The target was a Cro/CI family transcriptional regulator.

Target sequence: MKKSAIIEKLISEFGSQTKLAKAIGVEQGTVTGWLYQKHGVKELNALKIEKITNGKFRAVDLCPRLAELDK

Starting nanobody, numbered sequentially rather than by an antibody scheme: QVQLQESGGGLVQAGGSLRLSCAASGRTSDVNAMGWFRQAPGKEREFVAAIILIFGVTYDADSVKGRFAISRDNAKNTVYLQMNSLKPEDTAVYYCAALRTVLDPDSTGNVDYWGQGTQVTVSS

Backbone model:
């Protein structure tokens, strides 16, 4: 079982998977899927997280494909 | 620099209702959540309700669930607290709060700006 370190930290900062899911409007199962790397964080969700965390979690670190938009 | 101005407090009989307002002004573009805390005499300030401004997601404390509702205006610079079925134990100074970083919205965590407070008194 391999957990994503950045997602584990994100969940810890929000307090629970359920609190994180509620804050950005996804199902808790989506967050669980991120944690165990069953699927990636899509661009919109990564941007939502960056916005409400005021950049503490950067979208490009959650969804690396976003770096393709930088230049 | 964000300034918060509460209004709508006052004296009300038990079972009654009040609507609090909090208007944010100044550099509000990085305020991502607003909410309400309250402090009764001799007690610590406690969380009441919060809203994530851009998404409209709301949180409320168990003690007010079903009785209080937080909402926001279209411009997302003003939040409201509709307080119904008021009880004497709701008597407190109600403080508006603004947060730049939303992590655990229902904790007493990183409130960046506080209002001056508005008194709510519920008589029996």
């Amino acid at each position: 079982m391999k957990k994503s370190a950045i997602i584990e930290k994100l969940i810890s900062e929000f307090g629970s998977q359920t609190k994180l899911a509620k804050a950005i409007g996804v199902e808790q199962g989506t967050v669980t899927g991120w944690l165990y790397q069953k699927h990636g964080v899509k661009e919109l969700n990564a941007l939502k997280i960056e916005k409400i965390t005021n950049g503490k979690f950067r979208a490009v670190d959650l969804c690396p494909r976003l770096a393709e938009l930088d230049k | 620099q964000v300034q918060l101005q509460e209004s709508g407090g006052g004296l009300v009989q038990a079972g009654g209702s009040l609507r609090l307002s909090c208007a944010a002004s100044g550099r509000t573009s990085d305020v991502n959540a607003m909410g309400w805390f309250r402090q009764a005499p001799g007690k610590e300030r406690e969380f009441v309700a919060a809203i994530i401004l851009i998404f409209g997601v709301t949180y409320d404390a168990d003690s007010v669930k079903g009785r209080f509702a937080i909402s926001r205006d279209n411009a997302k610079n003003t939040v409201y607290l509709q307080m119904n079925s008021l009880k004497p134990e709701d008597t407190a100074v109600y403080y508006c709060a603004a947060l730049r970083t939303v992590l655990d919205p229902d904790s007493t965590g990183n409130v960046d700006y506080w209002g001056q407070g508005t008194q709510v008194t519920v008589s029996s």

Every structure and binding outcome that follows was predicted by a model, and none was measured.

## Candidate 1

The first candidate put leucine in place of the binder's Asn32, isoleucine in place of Leu103 and tyrosine in place of Asp104. Asn32, in CDR1, had hydrogen-bonded to target Lys51 and touched target Ile52. In CDR3, Leu103 had rested against target Glu13, Phe14 and Thr53, while Asp104 formed a salt bridge with target Lys19.

The thing to know about this trio is that it greatly weakened the predicted interaction, so the starting design remained the incumbent. The model could not place the binder reliably, and any of the changes could have been responsible.

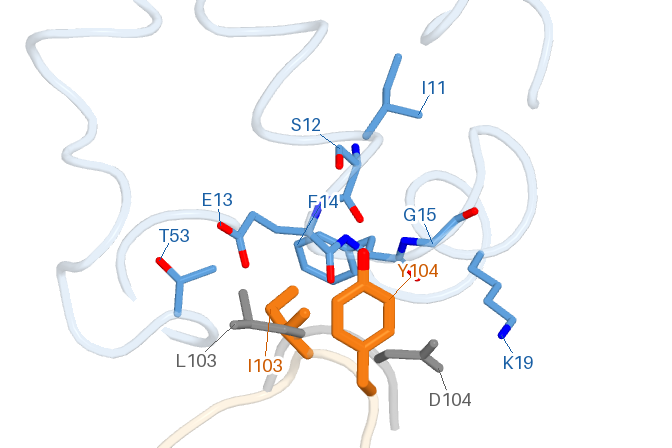
Isoleucine in place of Leu103 and tyrosine in place of Asp104 are overlaid on the earlier pose near target Glu13, Phe14 and Lys19, with old side chains gray, new ones orange and target residues blue. Here and below, any dashes link polar atoms that lie close in one sampled model; the text follows the consensus of the predictions, so the two can differ.

## Candidate 2

Next came histidine in place of Tyr59, a CDR2 residue that had leaned on target Lys22, and glutamine in place of Arg100, which had only grazed target Ile52 and Asn54.

The predicted binding verdict was much worse, with no dependable pose. Histidine may have covered lysine's hydrocarbon stem less well than tyrosine, though its effect was not isolated.

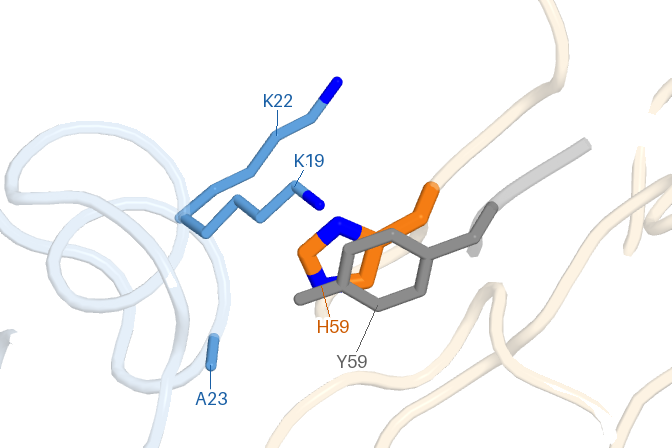
Histidine in place of Tyr59 appears beside target Lys19, Lys22 and Ala23.

## Candidate 3

Here the binder took isoleucine in place of both Phe55 and Pro105. Phe55 had lain against target Lys48 and Ile52, while Pro105 had no lasting contact.

The pair was expected to raise affinity, and this became the incumbent. Ile55 touched target Ala23, Ile24 and Lys48, perhaps fitting their aliphatic surfaces better than a flat ring. Ile105 found no steady partner, though it could have acted through the loop's shape.

Elsewhere, the backbone of binder Ser29 gained a hydrogen bond to target Lys51, Arg100 settled against target Asn54, and Val102 reached target Phe14. Binder Asp104 and Asp106 lost their salt bridges to target Lys19, which were apparently dispensable.

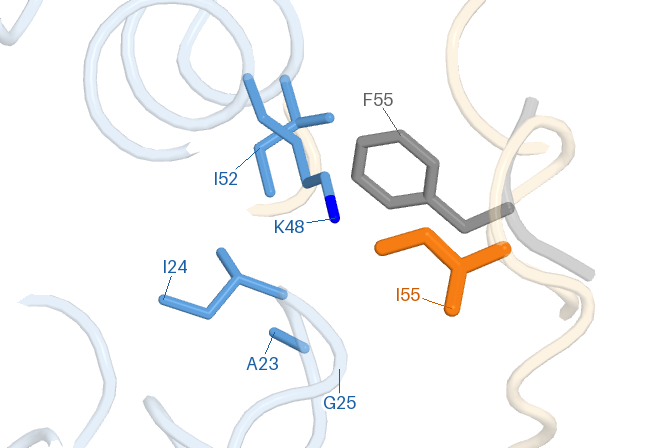
Isoleucine in place of Phe55 appears among target Ala23, Ile24, Lys48 and Ile52.

## Candidate 4

Histidine went in place of the binder's Tyr59, Arg100 and Leu103. On the target, the first had touched Lys22, the second Asn54, and the third Glu13, Phe14 and Thr53.

Per the model, the combination probably lowered affinity sharply. No convincing complex emerged, possibly because polar rings were poor substitutes at several packing sites at once.

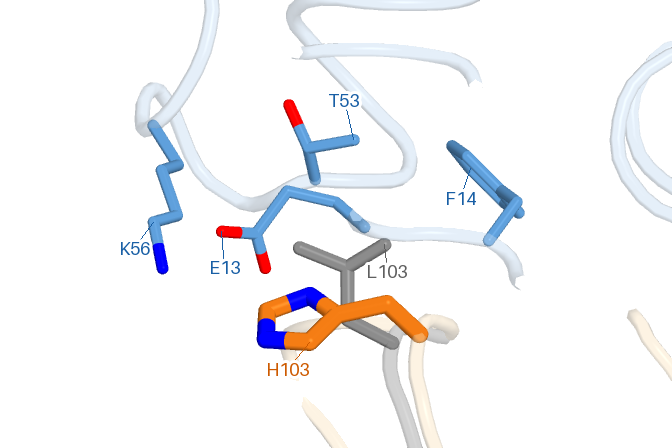
Histidine in place of Leu103 is overlaid on the earlier pose near target Glu13, Phe14 and Thr53.

## Candidate 5

This binder had valine in place of Ile54, which had touched target Lys51, and tyrosine in place of Leu103, which had sat against the patch around target Phe14.

What mattered was that the predicted interaction became far weaker, leaving the pose uncertain. Valine may have offered too little surface, or tyrosine too much bulk.

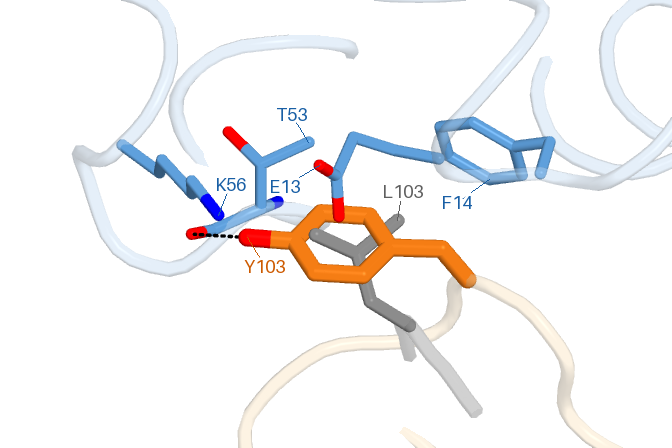
Tyrosine in place of Leu103 appears with target Glu13, Phe14, Thr53 and Lys56.

## Candidate 6

CDR2 received tryptophan in place of Ile55 and glutamine in place of Val57. Ile55 had contacted target Ala23, Ile24 and Lys48, and Val57 had contacted target Lys22.

The computed verdict was that binding worsened. Trp55 kept target Ile24 and Lys48 but lost Ala23. Gln57 still touched target Lys22 and added a hydrogen bond to its backbone, while binder Tyr59 lost contact with that lysine. The larger side chains may have disturbed more packing than the new bond repaid.

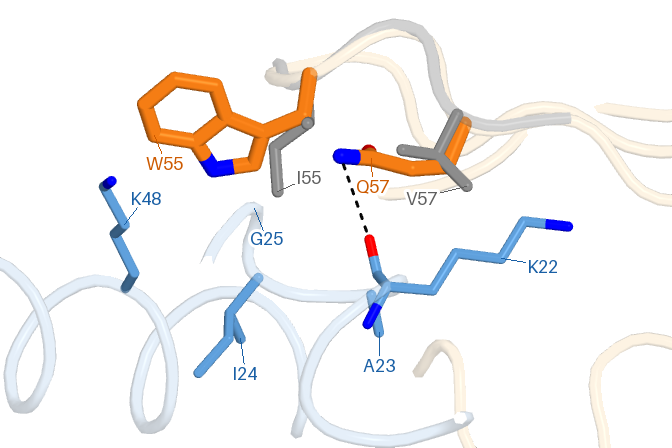
Tryptophan in place of Ile55 and glutamine in place of Val57 appear near target Lys22, Ala23, Ile24 and Lys48.

## Candidate 7

The only change was tryptophan in place of Val102. This CDR3 valine had nestled against target Phe14 and Ile52, sharing a backbone-to-backbone hydrogen bond with the latter.

Tryptophan was expected to lower affinity severely, and it gave no trustworthy pose. Backbone pairing requires a close approach, which the large indole ring probably obstructed.

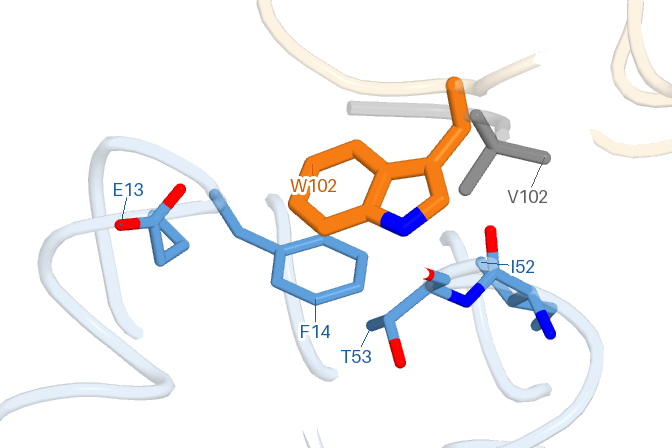
Tryptophan in place of Val102 appears beside target Phe14, Ile52 and Thr53.

## Candidate 8

CDR3 took alanine in place of Arg100, which had rested on target Asn54, and histidine in place of Leu103, which had met target Glu13, Phe14 and Thr53.

By the model's account, affinity probably fell a long way. The binder's placement was unresolved, and both the shortened side chain and the polar ring could have cost packing.

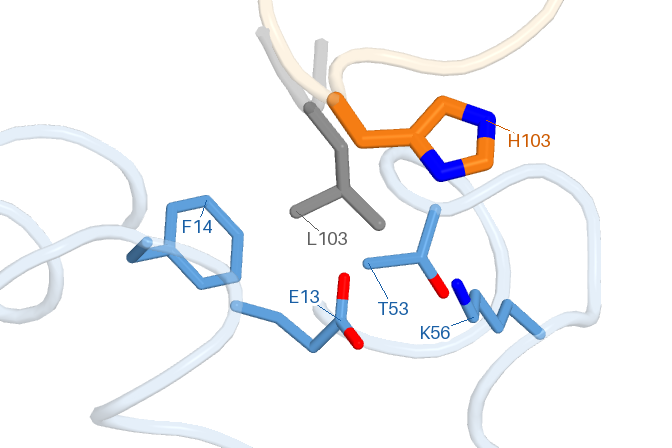
Histidine in place of Leu103 is laid onto the earlier pose beside target Phe14, Thr53 and Lys56.

## Candidate 9

This time the binder had just serine in place of Val57, which had lain against target Lys22.

The thing to know about serine here is that it strengthened the predicted interaction, producing a new incumbent. Ser57 kept the contact and added a hydrogen bond to the lysine's backbone. Glutamine had made such a bond too, but with serine, binder Tyr59 stayed engaged. A small donor probably supplied the bond without crowding its neighbours.

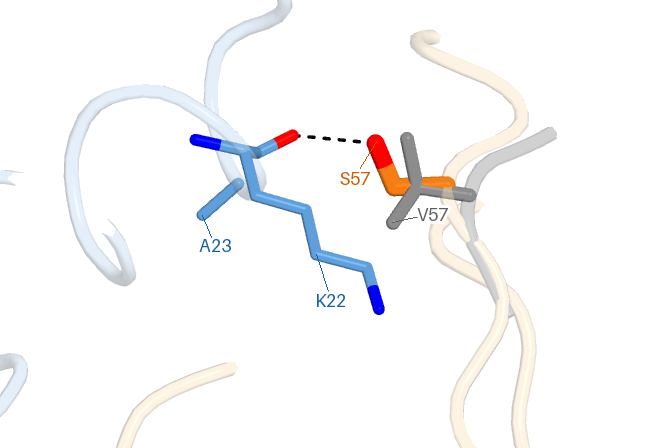
Serine in place of Val57 appears next to target Lys22 and Ala23.

## Candidate 10

The changes were serine in place of Thr58, isoleucine in place of Tyr59 and glutamine in place of Leu103. Thr58 had used its backbone to hydrogen-bond to target Lys22, Tyr59 had flanked that lysine, and Leu103 had covered the target's Phe14 patch.

The verdict on modelled binding was far worse. With no reliable pose, the cause stayed open, although two separate contact areas had been altered together.

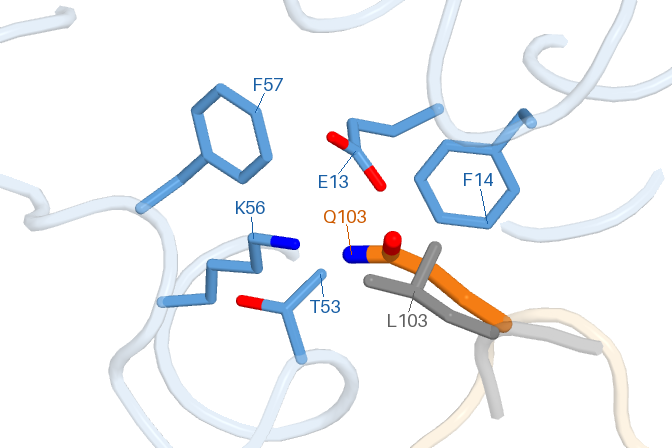
Glutamine in place of Leu103 is overlaid on the earlier pose near target Glu13, Phe14 and Thr53.

## Candidate 11

Aspartate went in place of Tyr59, the binder's aromatic contact with target Lys22.

This change alone was expected to reduce affinity greatly. Asp59 held no steady contact, and binder Ile54 lost a contact it had by then made with target Ile52, although Leu103 gained one with target Lys56. An acid near a lysine might have seemed attractive, but the position apparently depended on tyrosine's reach and broad surface.

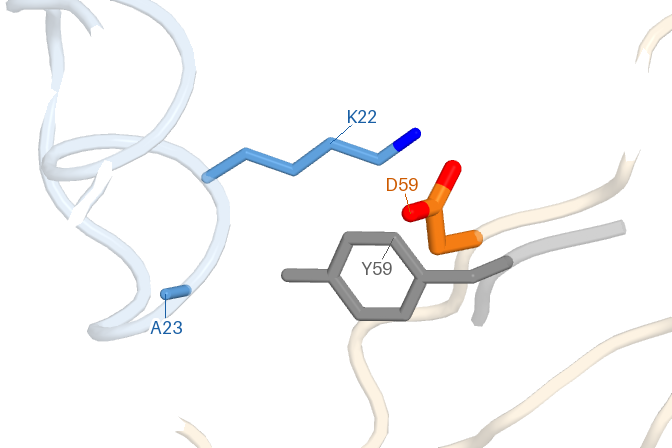
Aspartate in place of Tyr59 appears with target Lys22 and Ala23.

## Candidate 12

The binder carried tryptophan in place of Ile54, which had touched target Lys51 and Ile52, and glutamine in place of Tyr59, the partner of target Lys22.

Per the model, these probably cut affinity heavily. Trp54 met target Lys48 instead of the former partners, Gln59 made no lasting contact, and binder Ile55 picked up target Gly25. The lost tyrosine packing could have explained the drop, but the bulky tryptophan may have contributed.

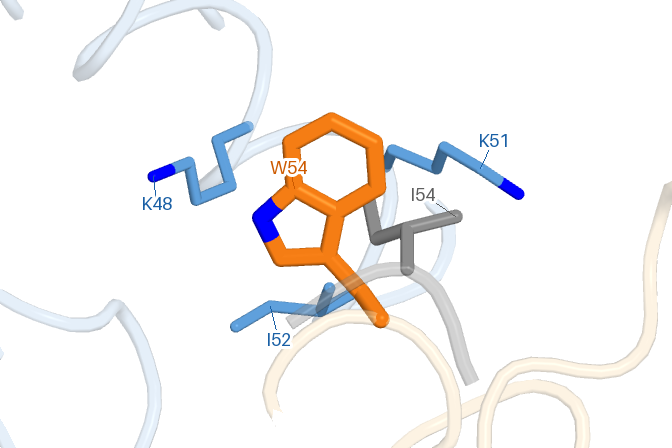
Tryptophan in place of Ile54 appears near target Lys48, Lys51 and Ile52.

## Candidate 13

Phenylalanine in place of Leu103 came by itself. The leucine had fitted against target Glu13, Phe14 and Thr53.

The point to remember is that it weakened the predicted interaction drastically, and no credible pose remained. Both residues are hydrophobic, so the site probably selected for size and shape as well.

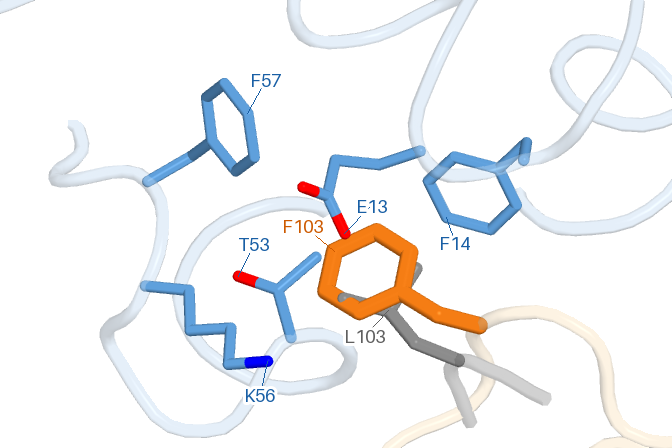
Phenylalanine in place of Leu103 appears among target Glu13, Phe14, Thr53 and Phe57.

## Candidate 14

This candidate combined aspartate in place of Asn32, glycine in place of Ser57 and proline in place of Leu103. Asn32 had hydrogen-bonded to target Lys51, including its backbone, and touched target Ile52. Ser57 had bonded to the backbone of target Lys22, and Leu103 had occupied the target's Phe14 patch.

The predicted verdict was much poorer binding, without a settled pose. Aspartate and glycine lack side-chain hydrogen-bond donors, and proline constrains a loop, so each was a plausible cause.

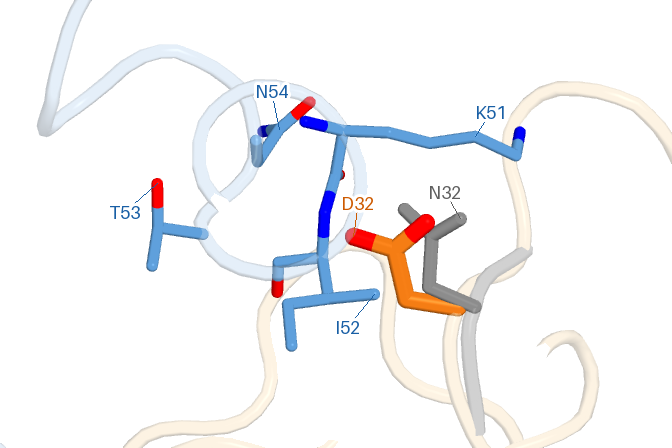
Aspartate in place of Asn32 is laid onto the earlier pose beside target Lys51 and Ile52.

## Candidate 15

The binder received glycine in place of Ser29, asparagine in place of Leu99 and glutamate in place of Asp106. Only Ser29 had held a steady contact, a hydrogen bond from its backbone to target Lys51.

Together these were expected to raise affinity, and all three passed into the new incumbent. Gly29 kept the bond, while Asn99 and Glu106 had no stable partners on the target. The contacts did not explain the gain.

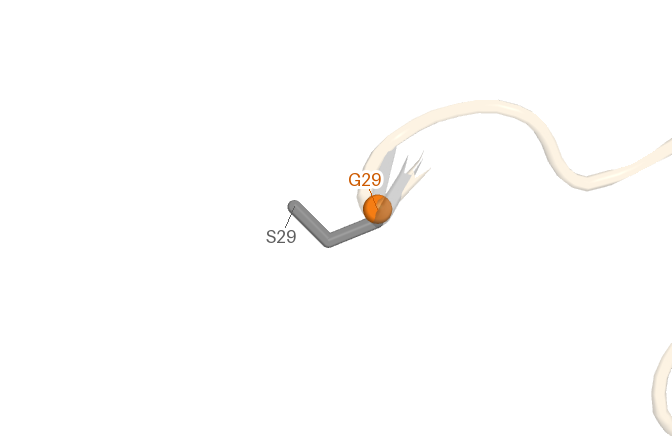
Glycine in place of Ser29 is shown with no target residue near enough to draw.

## Candidate 16

Tryptophan went in place of the binder's own Ile52, a CDR2 residue that had touched target Ala23.

According to the model, this probably lowered affinity steeply. The complex could not be positioned with confidence, perhaps because the space beside that alanine was too tight for an indole.

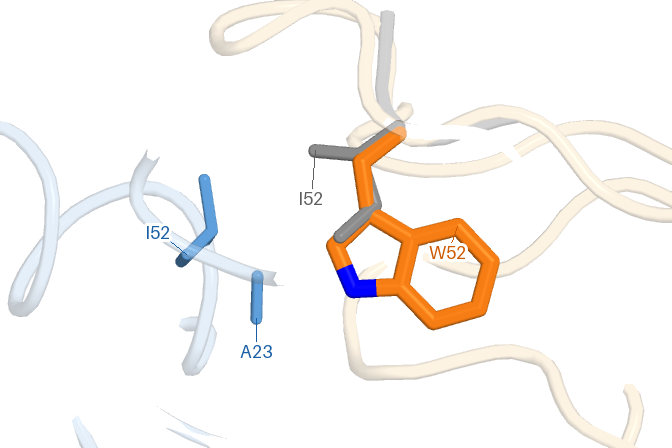
Tryptophan in place of binder Ile52 is overlaid on the earlier pose near target Ala23 and Ile52.

## Candidate 17

Methionine in place of Tyr59 accompanied phenylalanine in place of Leu103. The old residues had contacted target Lys22 and the target's Phe14 patch, respectively.

The thing to know about this pair is that the computed interaction was far weaker, with no clear pose. Phenylalanine had done similar damage alone, so little could be learned about methionine.

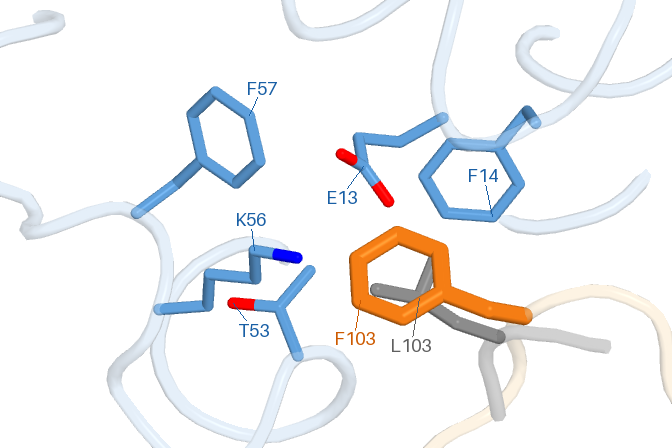
Phenylalanine in place of Leu103 appears beside target Glu13, Phe14, Thr53 and Lys56.

## Candidate 18

The binder took proline in place of Ile52, which had rested on target Ala23, and valine in place of Leu103, which had reached target Glu13, Phe14 and Thr53.

The modelled binding verdict was far worse, and the incumbent stood. No reliable pose formed. Proline may have distorted CDR2, or valine may have fallen short of leucine's partners.

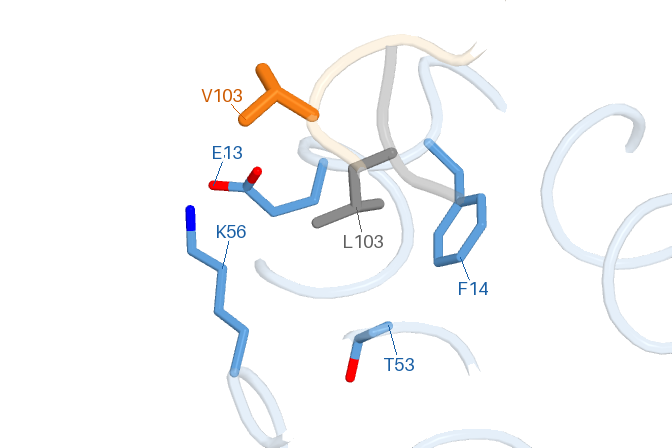
Valine in place of Leu103 is laid onto the earlier pose near target Glu13, Phe14 and Thr53.

## What the predictions favored

Candidate 15 was the best overall, with far better predicted binding than the start. It carried isoleucine in place of Phe55 and Pro105, serine in place of Val57, glycine in place of Ser29, asparagine in place of Leu99 and glutamate in place of Asp106.

Final sequence: QVQLQESGGGLVQAGGSLRLSCAASGRTGDVNAMGWFRQAPGKEREFVAAIILIIGSTYDADSVKGRFAISRDNAKNTVYLQMNSLKPEDTAVYYCAANRTVLDIESTGNVDYWGQGTQVTVSS

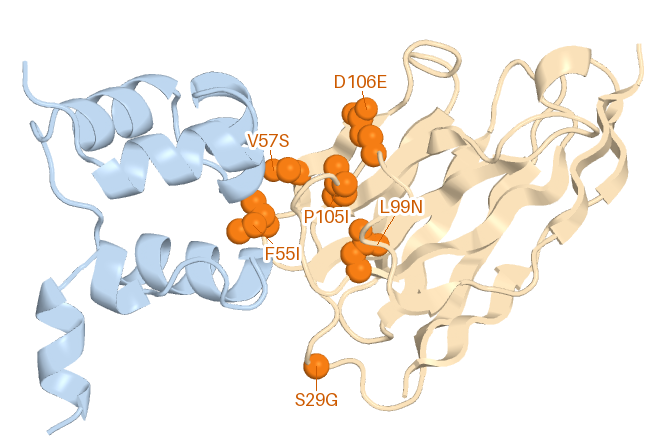
The whole final complex shows the target in pale blue and the binder in pale orange, with side chains that differ from the start as orange spheres.

The predictions favored a close fit to the target's helices, secured by hydrogen bonds that often involved backbone. In CDR2, that meant isoleucine at binder position 52 against target Ala23, at 54 against target Lys51 and Ile52, and at 55 against target Ile24 and Lys48. Around target Lys22, they favored a small hydrogen-bond donor at binder position 57, the backbone bond from Thr58, and tyrosine at 59.

In CDR3, they favored compact valine at 102 against target Phe14 and Ile52, and leucine at 103 against target Glu13, Phe14 and Thr53. Every candidate that replaced this leucine fared far worse, although only phenylalanine was tried alone. Binder Arg100 and Thr101 added packing against target Asn54 and Thr53, and CDR1's Gly29 and Asn32 hydrogen-bonded to target Lys51, but their individual importance was never isolated.

The changes to avoid, by these predictions, were large rings at binder positions 52, 102 and 103, and trading Tyr59's packing for a negative charge. Preserving the snug fit appeared to matter more than pairing acids with this target's lysines.